# Side-chain replacements in a minibinder against a DUF3291 protein

## The starting interface

The starting design is a 91-residue minibinder that lays a strand and a helix against a DUF3291 domain-containing protein from the Terrabacteria group. All structures and binding outcomes here are predicted, not measured.

Target sequence: MAAEPSDGVSAQQERREAGATVVATRLQLRGWRKLRRFFQVNRAVERQLRADPRLVSYRLRADFIRLQFSTMLIWTADAPIDGFVWTGNHLGAVNAFDEIAVRERSAFVRWQTANPDDVTWSECRDRLAVKEQSS

Starting design: MEKLTRKLKRKGKAERISNHIDGGVRTVKITFKDEKGRKVIVEARPNGKTKEAAARFLATIFGDEDPEEVAELFLELFDELEEEAEEASSQ

The two are predicted to dock like this:
């Protein structure tokens, strides 16, 4: 019997095993002239992130050598992430995307994990690379 | 580093500031809790040409009331880390 859950006790284990939803992103900035605009957009998105009670934790990496900006967001397993993405300040960021970023070198990915504390930048990078090539 | 840690600790936000080498590039890592107690980790990869931009970025996250002061503290940290790296490489 594989790890396939069933009714009753298995439903409780599925909730614990699902644990969290991870959203990872990598944004390649078009150039140094876009930094001020990027800071404005990023600050606004961060305010929206901090206001959302379903966000469990988050990690940011800013590479000013490559102008690559990465995020690792840990959400509750059932968070309605599309609602967050398409509203408020994050919607403003979506609308500004082509102005600021290189679409072909930027990506996002989301997945479920039972062990959100074990998520690493290496895992995020690998999943983002697979998604980028599949797109 | 002690000045920046003490400053952010008085705001009730700073937990730890450290650095490490990742992919041959020094990465500064700041761990703190936000206003809801959530763990946040912010990493920046500056070099001599980019340290001011990195400091300004970090100040947008950590410098609520006085981002210019916080940016200056991050610049001091980056200068200290560059000095440490130069000493290690000039052995």
């Amino acid at each position: 019997m594989a790890a396939e859950p069933s009714d009753g006790v298995s439903a409780q284990q599925e909730r614990r095993e699902a644990g969290a939803t991870v959203v990872a992103t990598r944004l390649q900035l078009r150039g140094w002239r876009k930094l001020r605009r990027f800071f404005q957009v990023n600050r606004a998105v961060e305010r929206q992130l901090r206001a959302d009670p379903r966000l469990v934790s988050y990690r940011l990496r800013a590479d000013f050598i490559r102008l690559q900006f990465s995020t690792m967001l840990i959400w509750t397993a059932d968070a309605p992430i599309d609602g967050f993405v398409w509203t408020g300040n994050h919607l403003g960021a979506v609308n500004a995307f082509d102005e600021i970023a290189v679409r072909e070198r930027s990506a996002f990915v989301r997945w479920q994990t039972a062990n959100p504390d074990d998520v690493t930048w290496s895992e995020c990078r690998d999943r983002l690379a697979v998604k980028e090539q599949s797109s | 580093m002690e000045k920046l840690t003490r400053k952010l600790k008085r705001k009730g936000k700073a937990e730890r500031i450290s650095n490490h080498i990742d992919g041959g590039v020094r990465t500064v890592k700041i761990t703190f809790k936000d206003e809801k107690g959530r763990k946040v980790i912010v990493e920046a990869r500056p070099n001599g040409k980019t340290k001011e931009a990195a400091a300004r970025f970090l100040a947008t996250i950590f410098g609520d009331e006085d981002p210019e002061e916080v940016a200056e503290l991050f610049l001091e940290l980056f200068d200290e880390l560059e000095e440490e790296a130069e000493e290690a490489s000039s052995q």

Binder strand 3 pairs with a target strand, with the backbones of K39, I41, E43 and R45 hydrogen-bonding to target Y58, L60, A62 and F64. At one end, binder R38 bonds to the backbone of target R50, D52 and L55. Alongside, binder helix 2 sets F57 against target F39, A62 and F64 and brings T60 up to target R43. This design is the first lead, and each round modifies the current lead.

## Strand 3 and its surroundings

Round 1 combines F32Q, K39Y and I41A, and the prediction is a neutral change. Binder Q32 gains a hydrogen bond to target R50. A41 keeps the strand pairing but no longer rests on target R59, which binder Y39 now contacts, and binder E43 loses its bonds to target R59 and W121. The gains may offset the losses, and the replacements are not kept.

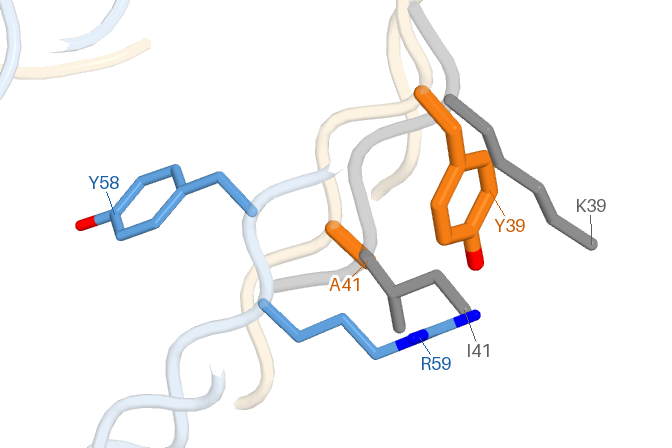
I41A and K39Y beside target Y58 and R59, with old side chains gray, new ones orange and target residues blue. Throughout, dashed lines are the polar contacts of just the one model drawn; only those that persist from model to model count as bonds in the text.

Against the current lead, the D22N and E43F variant of round 2 loses on predicted affinity. Binder D22 had a salt bridge to target R61, and E43 had bridges to target R59 and R61. N22 makes no lasting contact, while F43 keeps the backbone pairing and lies against target R61 and W121. Aromatic packing appears not to repay the loss of both acids beside these arginines.

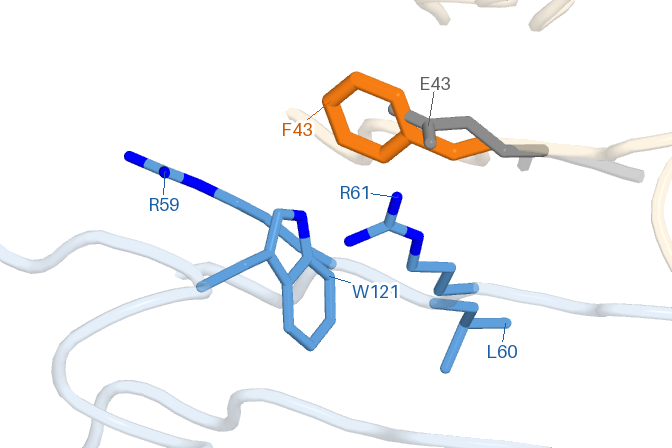
E43F with target R59, L60, R61 and W121.

In round 3, the E35Q, K36R and I41L replacements compromise predicted affinity. Binder L41 reproduces the isoleucine's contacts, and the two loop positions at most graze the target before and after. Elsewhere, the salt bridge from binder D22 to target R61 disappears, but so does a like-charge approach between binder K29 and target R59. The contacts offer no clear cause.

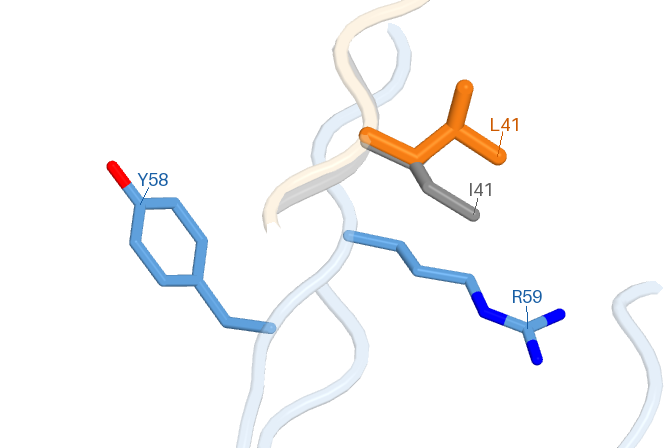
I41L with target Y58 and R59.

For round 4, the model suggests that R38Y and V42A leave affinity far lower than before. The variant cannot be placed reliably, so only the old contacts are informative. Binder R38 bonded to the backbone of target R50, D52 and L55, and V42 sat against target L60. Tyrosine lacks arginine's array of hydrogen-bond donors, and alanine fills less space than valine, so either change could be responsible.

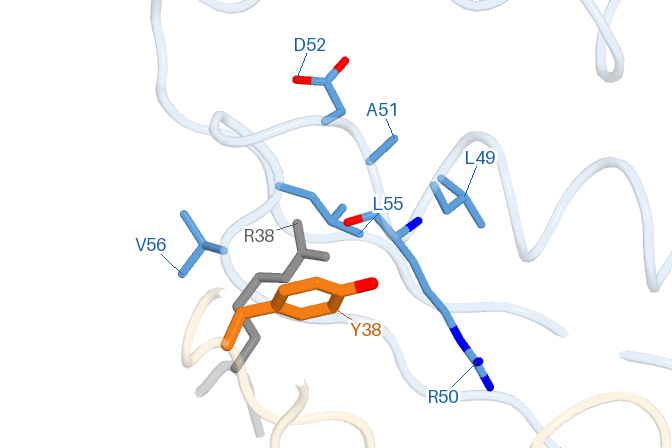
R38Y with target R50, D52, L55 and V56.

As far as predicted binding goes, the round 5 set of V25A, I41Q and T50I is detrimental. Binder Q41 adds a hydrogen bond to target R59, I50 keeps the threonine's packing with target W32 and F64, and A25 gives up a faint contact with target I65. The salt bridges from binder D22 to target R61 and from binder E43 to target R59 are lost, which may outweigh the new bond.

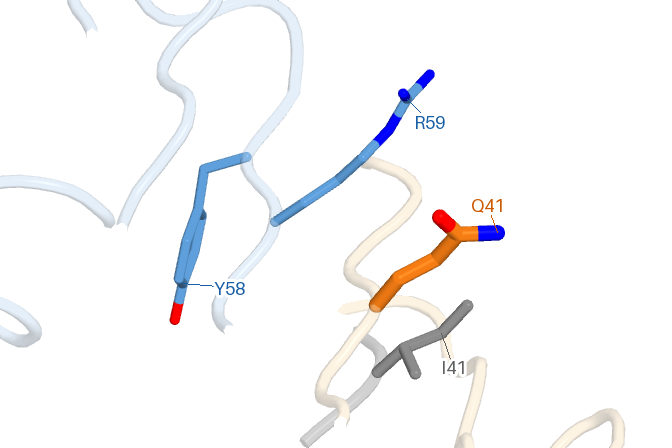
I41Q with target Y58 and R59.

## Helix 2 and the turn before strand 3

Round 6 pairs D34N with I61T, and the prediction is a large setback. Binder D34 lay at the fringe of target R50, and the backbone of I61 hydrogen-bonded to the same arginine. No dependable bound structure emerges for the variant. Removing a charge near R50 or making a hydrophobic helix position more polar could each unsettle this region.

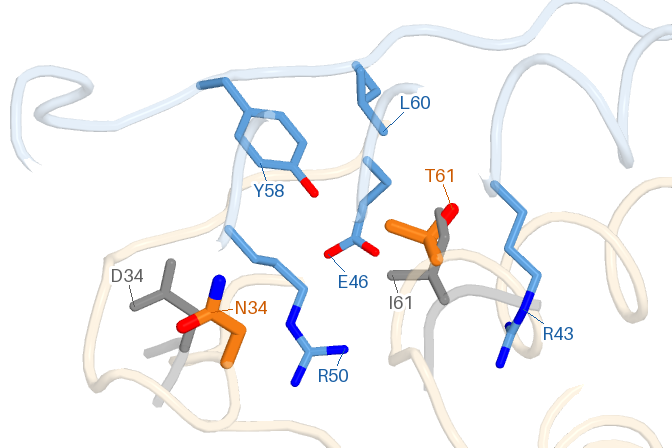
I61T and D34N with target R43, E46, R50, Y58 and L60.

In round 7, the F57H variant loses to the current lead on computed affinity. Binder H57 still meets target F39 and F64 but no longer reaches A62. Binder A53 also loses target F64, although T50 picks up target L35. This single replacement suggests that the largely hydrophobic patch prefers a phenyl ring to a smaller, more polar imidazole.

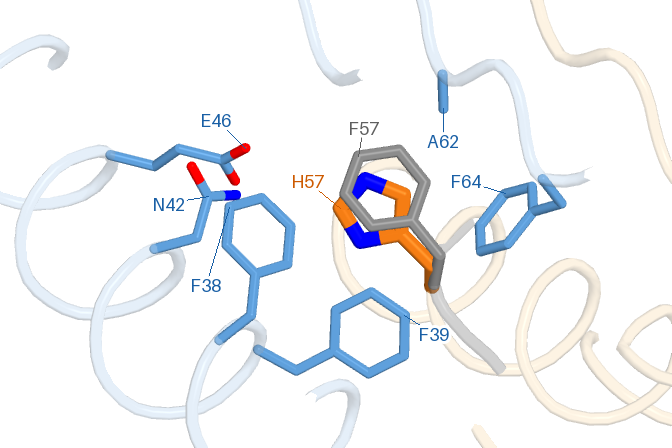
F57H among target F38, F39, A62 and F64.

The D34L replacement of round 8 compromises modelled affinity. Binder D34 only brushed target R50, and L34 has no stable contact. However, binder R38 stops packing against target R50, and the bridge from binder D22 to target R61 is lost. The aspartate may act indirectly, perhaps by helping to position R38.

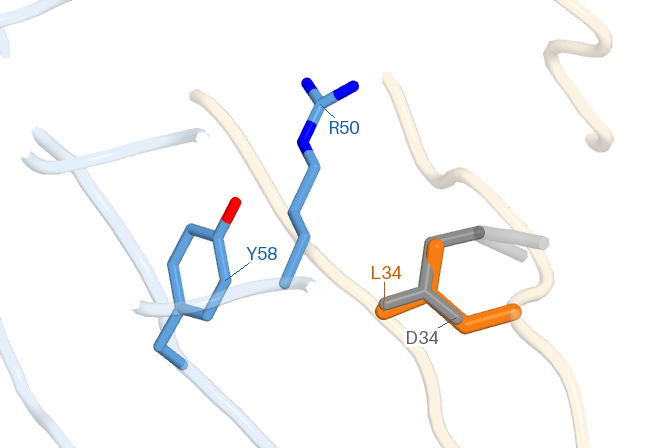
D34L with target R50 and Y58.

In round 9, the model suggests that E35L leaves affinity about where it was. The binder loop gives up a marginal contact with target R50, while binder T50 gains one with target I65. Exchanging an acid for leucine thus seems tolerable here, in contrast to the position next door. The starting design remains the current lead.

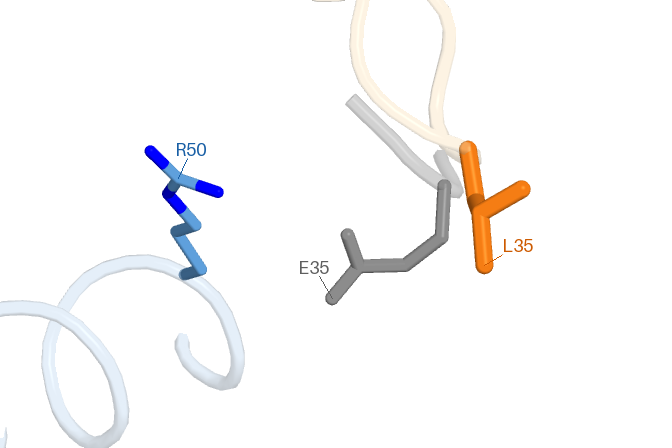
E35L with target R50.

For predicted binding, the round 10 combination of K3T, L8A and T60S is detrimental. Binder positions 3 and 8, in helix 1, make no consistent target contact in either form. The backbone of T60 hydrogen-bonded to target R43, which S60 only skims. That loss may matter, though the smaller side chain at position 8 could also loosen the binder's own fold.

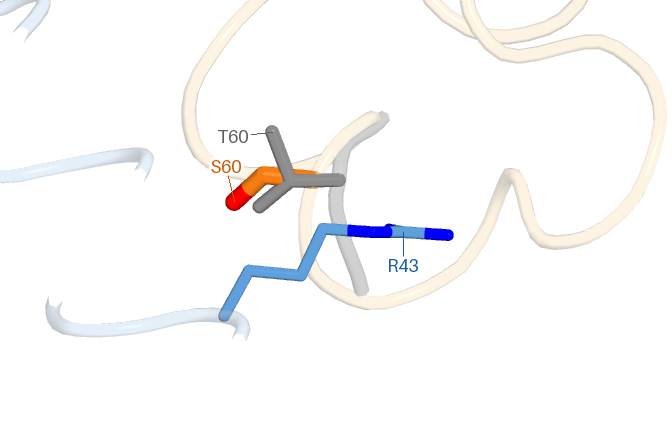
T60S with target R43.

## The target helix and the neighboring strand pair

Round 11 makes the single replacement P67E, and the prediction is an improvement. Binder P67, in helix 3, had no regular contact with the target, whereas E67 forms a salt bridge with target R43. The added charge pair is the likeliest source of the gain. P67E is carried forward in the new lead.

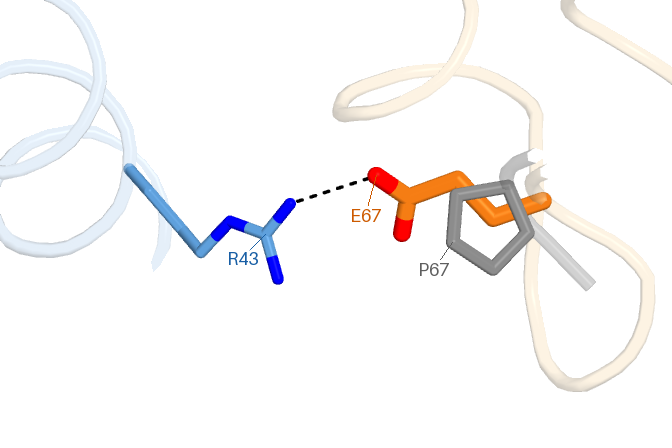
P67E with target R43.

Against this lead, the E43M, A54M and F57I variant of round 12 loses heavily on predicted affinity, and its position on the target is uncertain. Methionine cannot reproduce the salt bridge from binder E43 to target R61. Binder A54 sat against target F64, where a longer side chain may crowd, and F57I removes the ring that lay on target F39, A62 and F64. These possible costs cannot be separated.

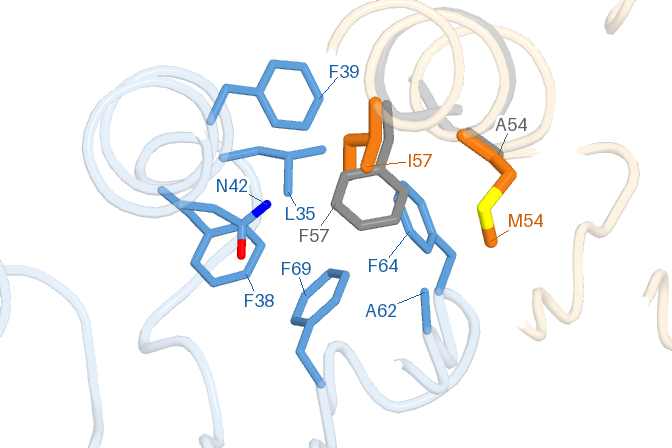
F57I and A54M among target L35, F38, F39, A62 and F64.

In round 13, the V25D and I41V replacements are expected to leave affinity essentially intact. Binder D25 keeps the valine's contact with target I65 and adds a salt bridge to target R66, while V41 preserves the strand pairing and the packing against target R59. The new bridge brings no evident benefit, possibly because it only repays the cost of drawing the charges out of water. The variant is not adopted.

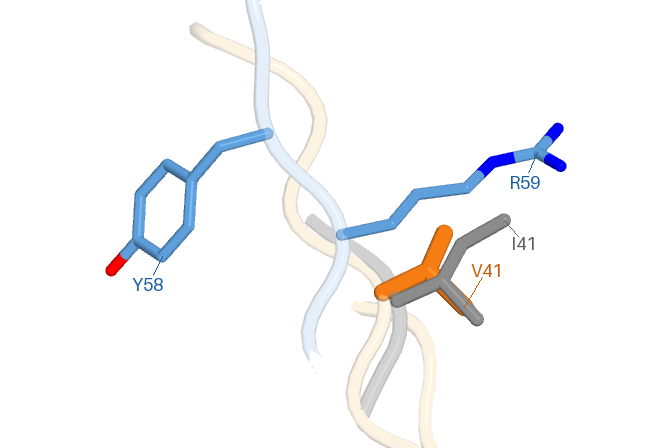
I41V with target Y58 and R59.

For round 14, the model suggests that T60D and E67D leave affinity lower than before. Binder T60 packed against target R43 and E67 formed a salt bridge with it. D60 hardly reaches that arginine, and D67 loses it altogether. Aspartate is one methylene shorter than glutamate, so reach appears to count for more than the amount of negative charge nearby.

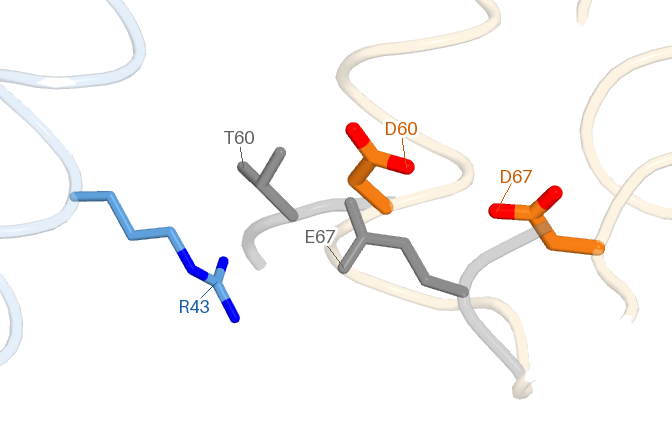
T60D and E67D with target R43.

As far as modelled binding goes, E67Y in round 15 is detrimental. Binder Y67 finds no settled partner, and a new contact between binder T60 and target F39 apparently fails to make up for the lost bridge to target R43. Of proline, glutamate, aspartate and tyrosine at this position, only glutamate engages the arginine, and it stays in the current lead.

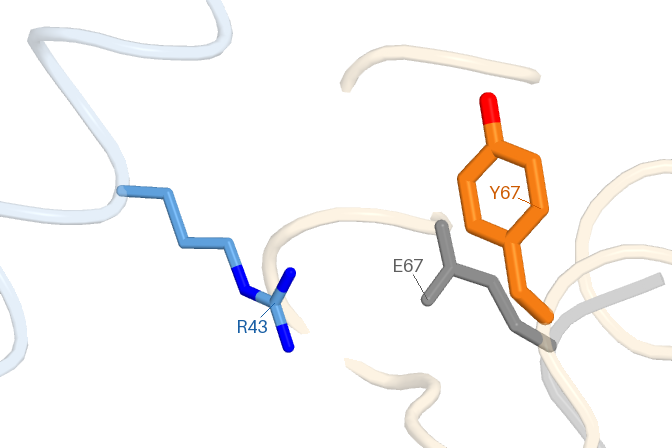
E67Y with target R43.

Round 16 joins P46A to T60Q, and the computed result is an improvement. Binder Q60 keeps the packing against target R43 and adds hydrogen bonds to target N42 and the backbone of F39. A46, like the proline, stays at the margin near target I65. Binder F57 now also meets target F38, and binder T50 and I61 gain hydrogen bonds to target F64 and R50 respectively, while binder R38 loses its bond to target L55. Glutamine's long, polar side chain is a plausible cause, but removing the proline may also let the backbone settle. Both replacements are carried forward.

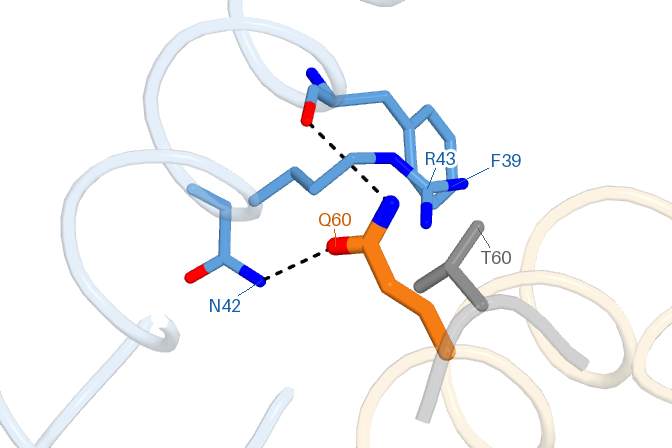
T60Q with target F39, N42 and R43.

In round 17, the F32Y, T50V and Q60F variant falls behind the current lead on predicted affinity. Binder F60 lies against target F39 and R43 but cannot make the glutamine's hydrogen bonds. V50 likewise keeps its packing with target W32 and F64 while losing the bond to the F64 backbone, and Y32 makes only glancing contacts. Binder V42, F57 and I61 also lose packing with target L60, F38 and E46 respectively. The polar groups at positions 50 and 60 may help seat the hydrophobic residues around them.

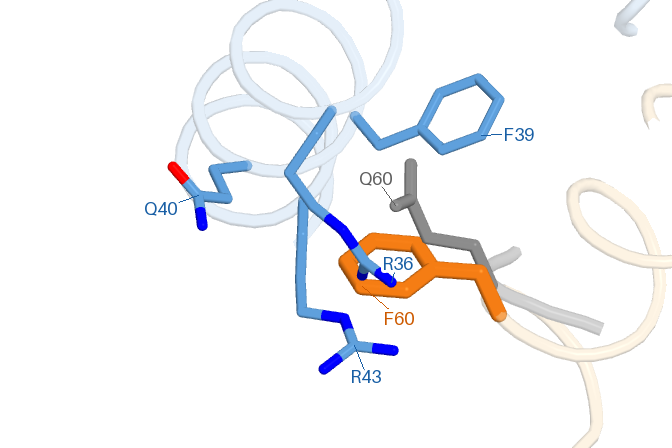
Q60F with target R36, F39, Q40 and R43, the old binder overlaid on the new pose.

The G24K, R26M and I41V replacements of round 18 boost predicted affinity. Binder positions 24 and 26 have no persistent target contact before or after, and V41 makes the same contacts as I41. Binder R45 gains packing with target I65, while binder K29 comes near the like charge of target R59. These contacts do not readily explain the gain. I41V was also part of a neutral pair in round 13, so an indirect effect from position 24 or 26 is possible. All three replacements enter the lead.

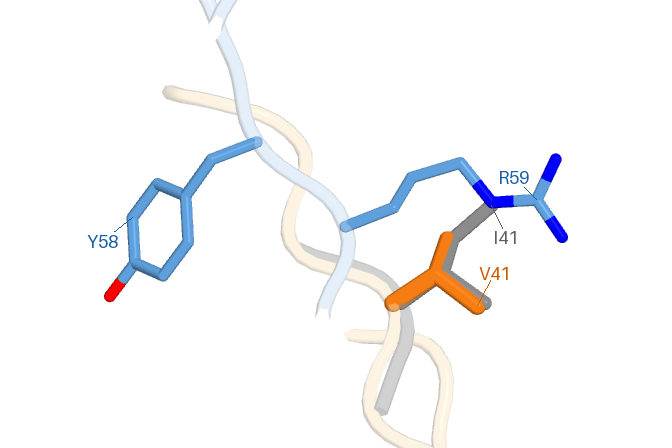
I41V beside target Y58 and R59.

In round 19, the model suggests that D34M, E35M and K39R leave affinity far lower than before, and it gives no trustworthy arrangement of the complex. In the current lead, binder E35 forms a salt bridge with target R50, D34 lies at the edge of target R50 and Y58, and K39 pairs with target Y58 through its backbone. Losing both acids near R50 is a plausible cause, consistent with the other replacements of D34. E35L alone was tolerated, but in a design that lacked this bridge, and a role for K39R cannot be excluded.

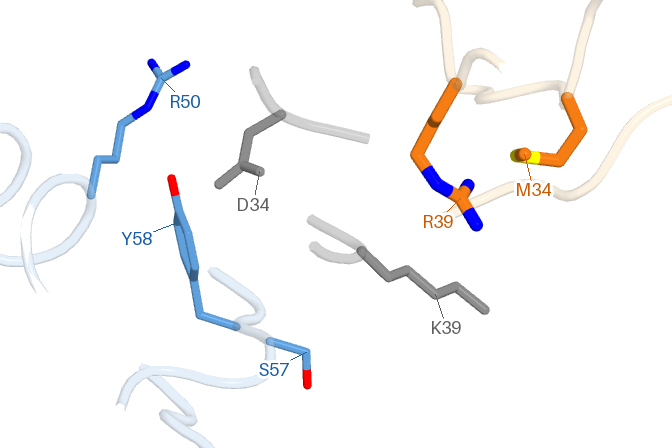
K39R and D34M with target R50, S57 and Y58, the variant overlaid on the earlier design's pose.

## The whole interface

The best design is the lead from round 18, which carries G24K, R26M, I41V, P46A, T60Q and P67E. It is predicted to bind far better than the starting design, and its interface is modelled with confidence.

Final design: MEKLTRKLKRKGKAERISNHIDGKVMTVKITFKDEKGRKVVVEARANGKTKEAAARFLAQIFGDEDEEEVAELFLELFDELEEEAEEASSQ

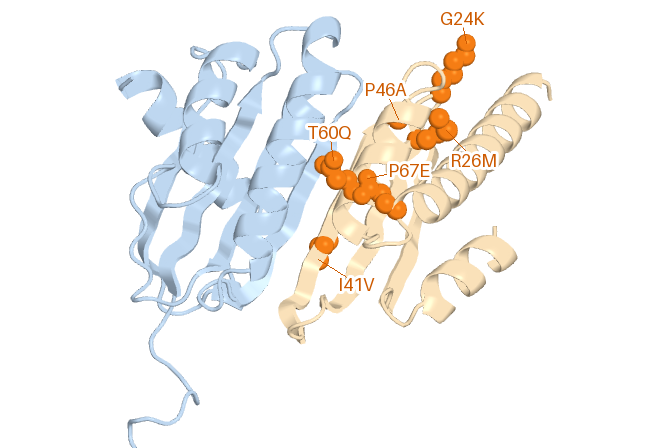
The final complex, with the target pale blue, the binder pale orange and the side chains that differ from the start as orange spheres.

The predictions favor a binder strand that pairs with the target from Y58 to F64. On the binder, they favor keeping arginine at 38 to bond to the target backbone near R50, valine at 42 against target L60, and glutamate at 43 opposite target R61, although each was only replaced in combination. Valine is enough at binder position 41. Acids at binder positions 34 and 35 suit the neighborhood of target R50, with the stronger case for D34, since every variant without it fares worse.

On the helical side, the predictions favor phenylalanine at binder position 57 against target F38, F39 and F64, with the small A53 and A54 left in place beside it. Hydrogen-bonding side chains border this patch: threonine at binder position 50 for the backbone of target F64, and glutamine at 60 for target F39 and N42. Glutamate at binder position 67 supplies both the charge and the length to pair with target R43.

The predictions argue against trading these polar contacts for hydrophobic bulk, shortening the side chains that reach target R43, or giving up the phenyl ring of binder F57.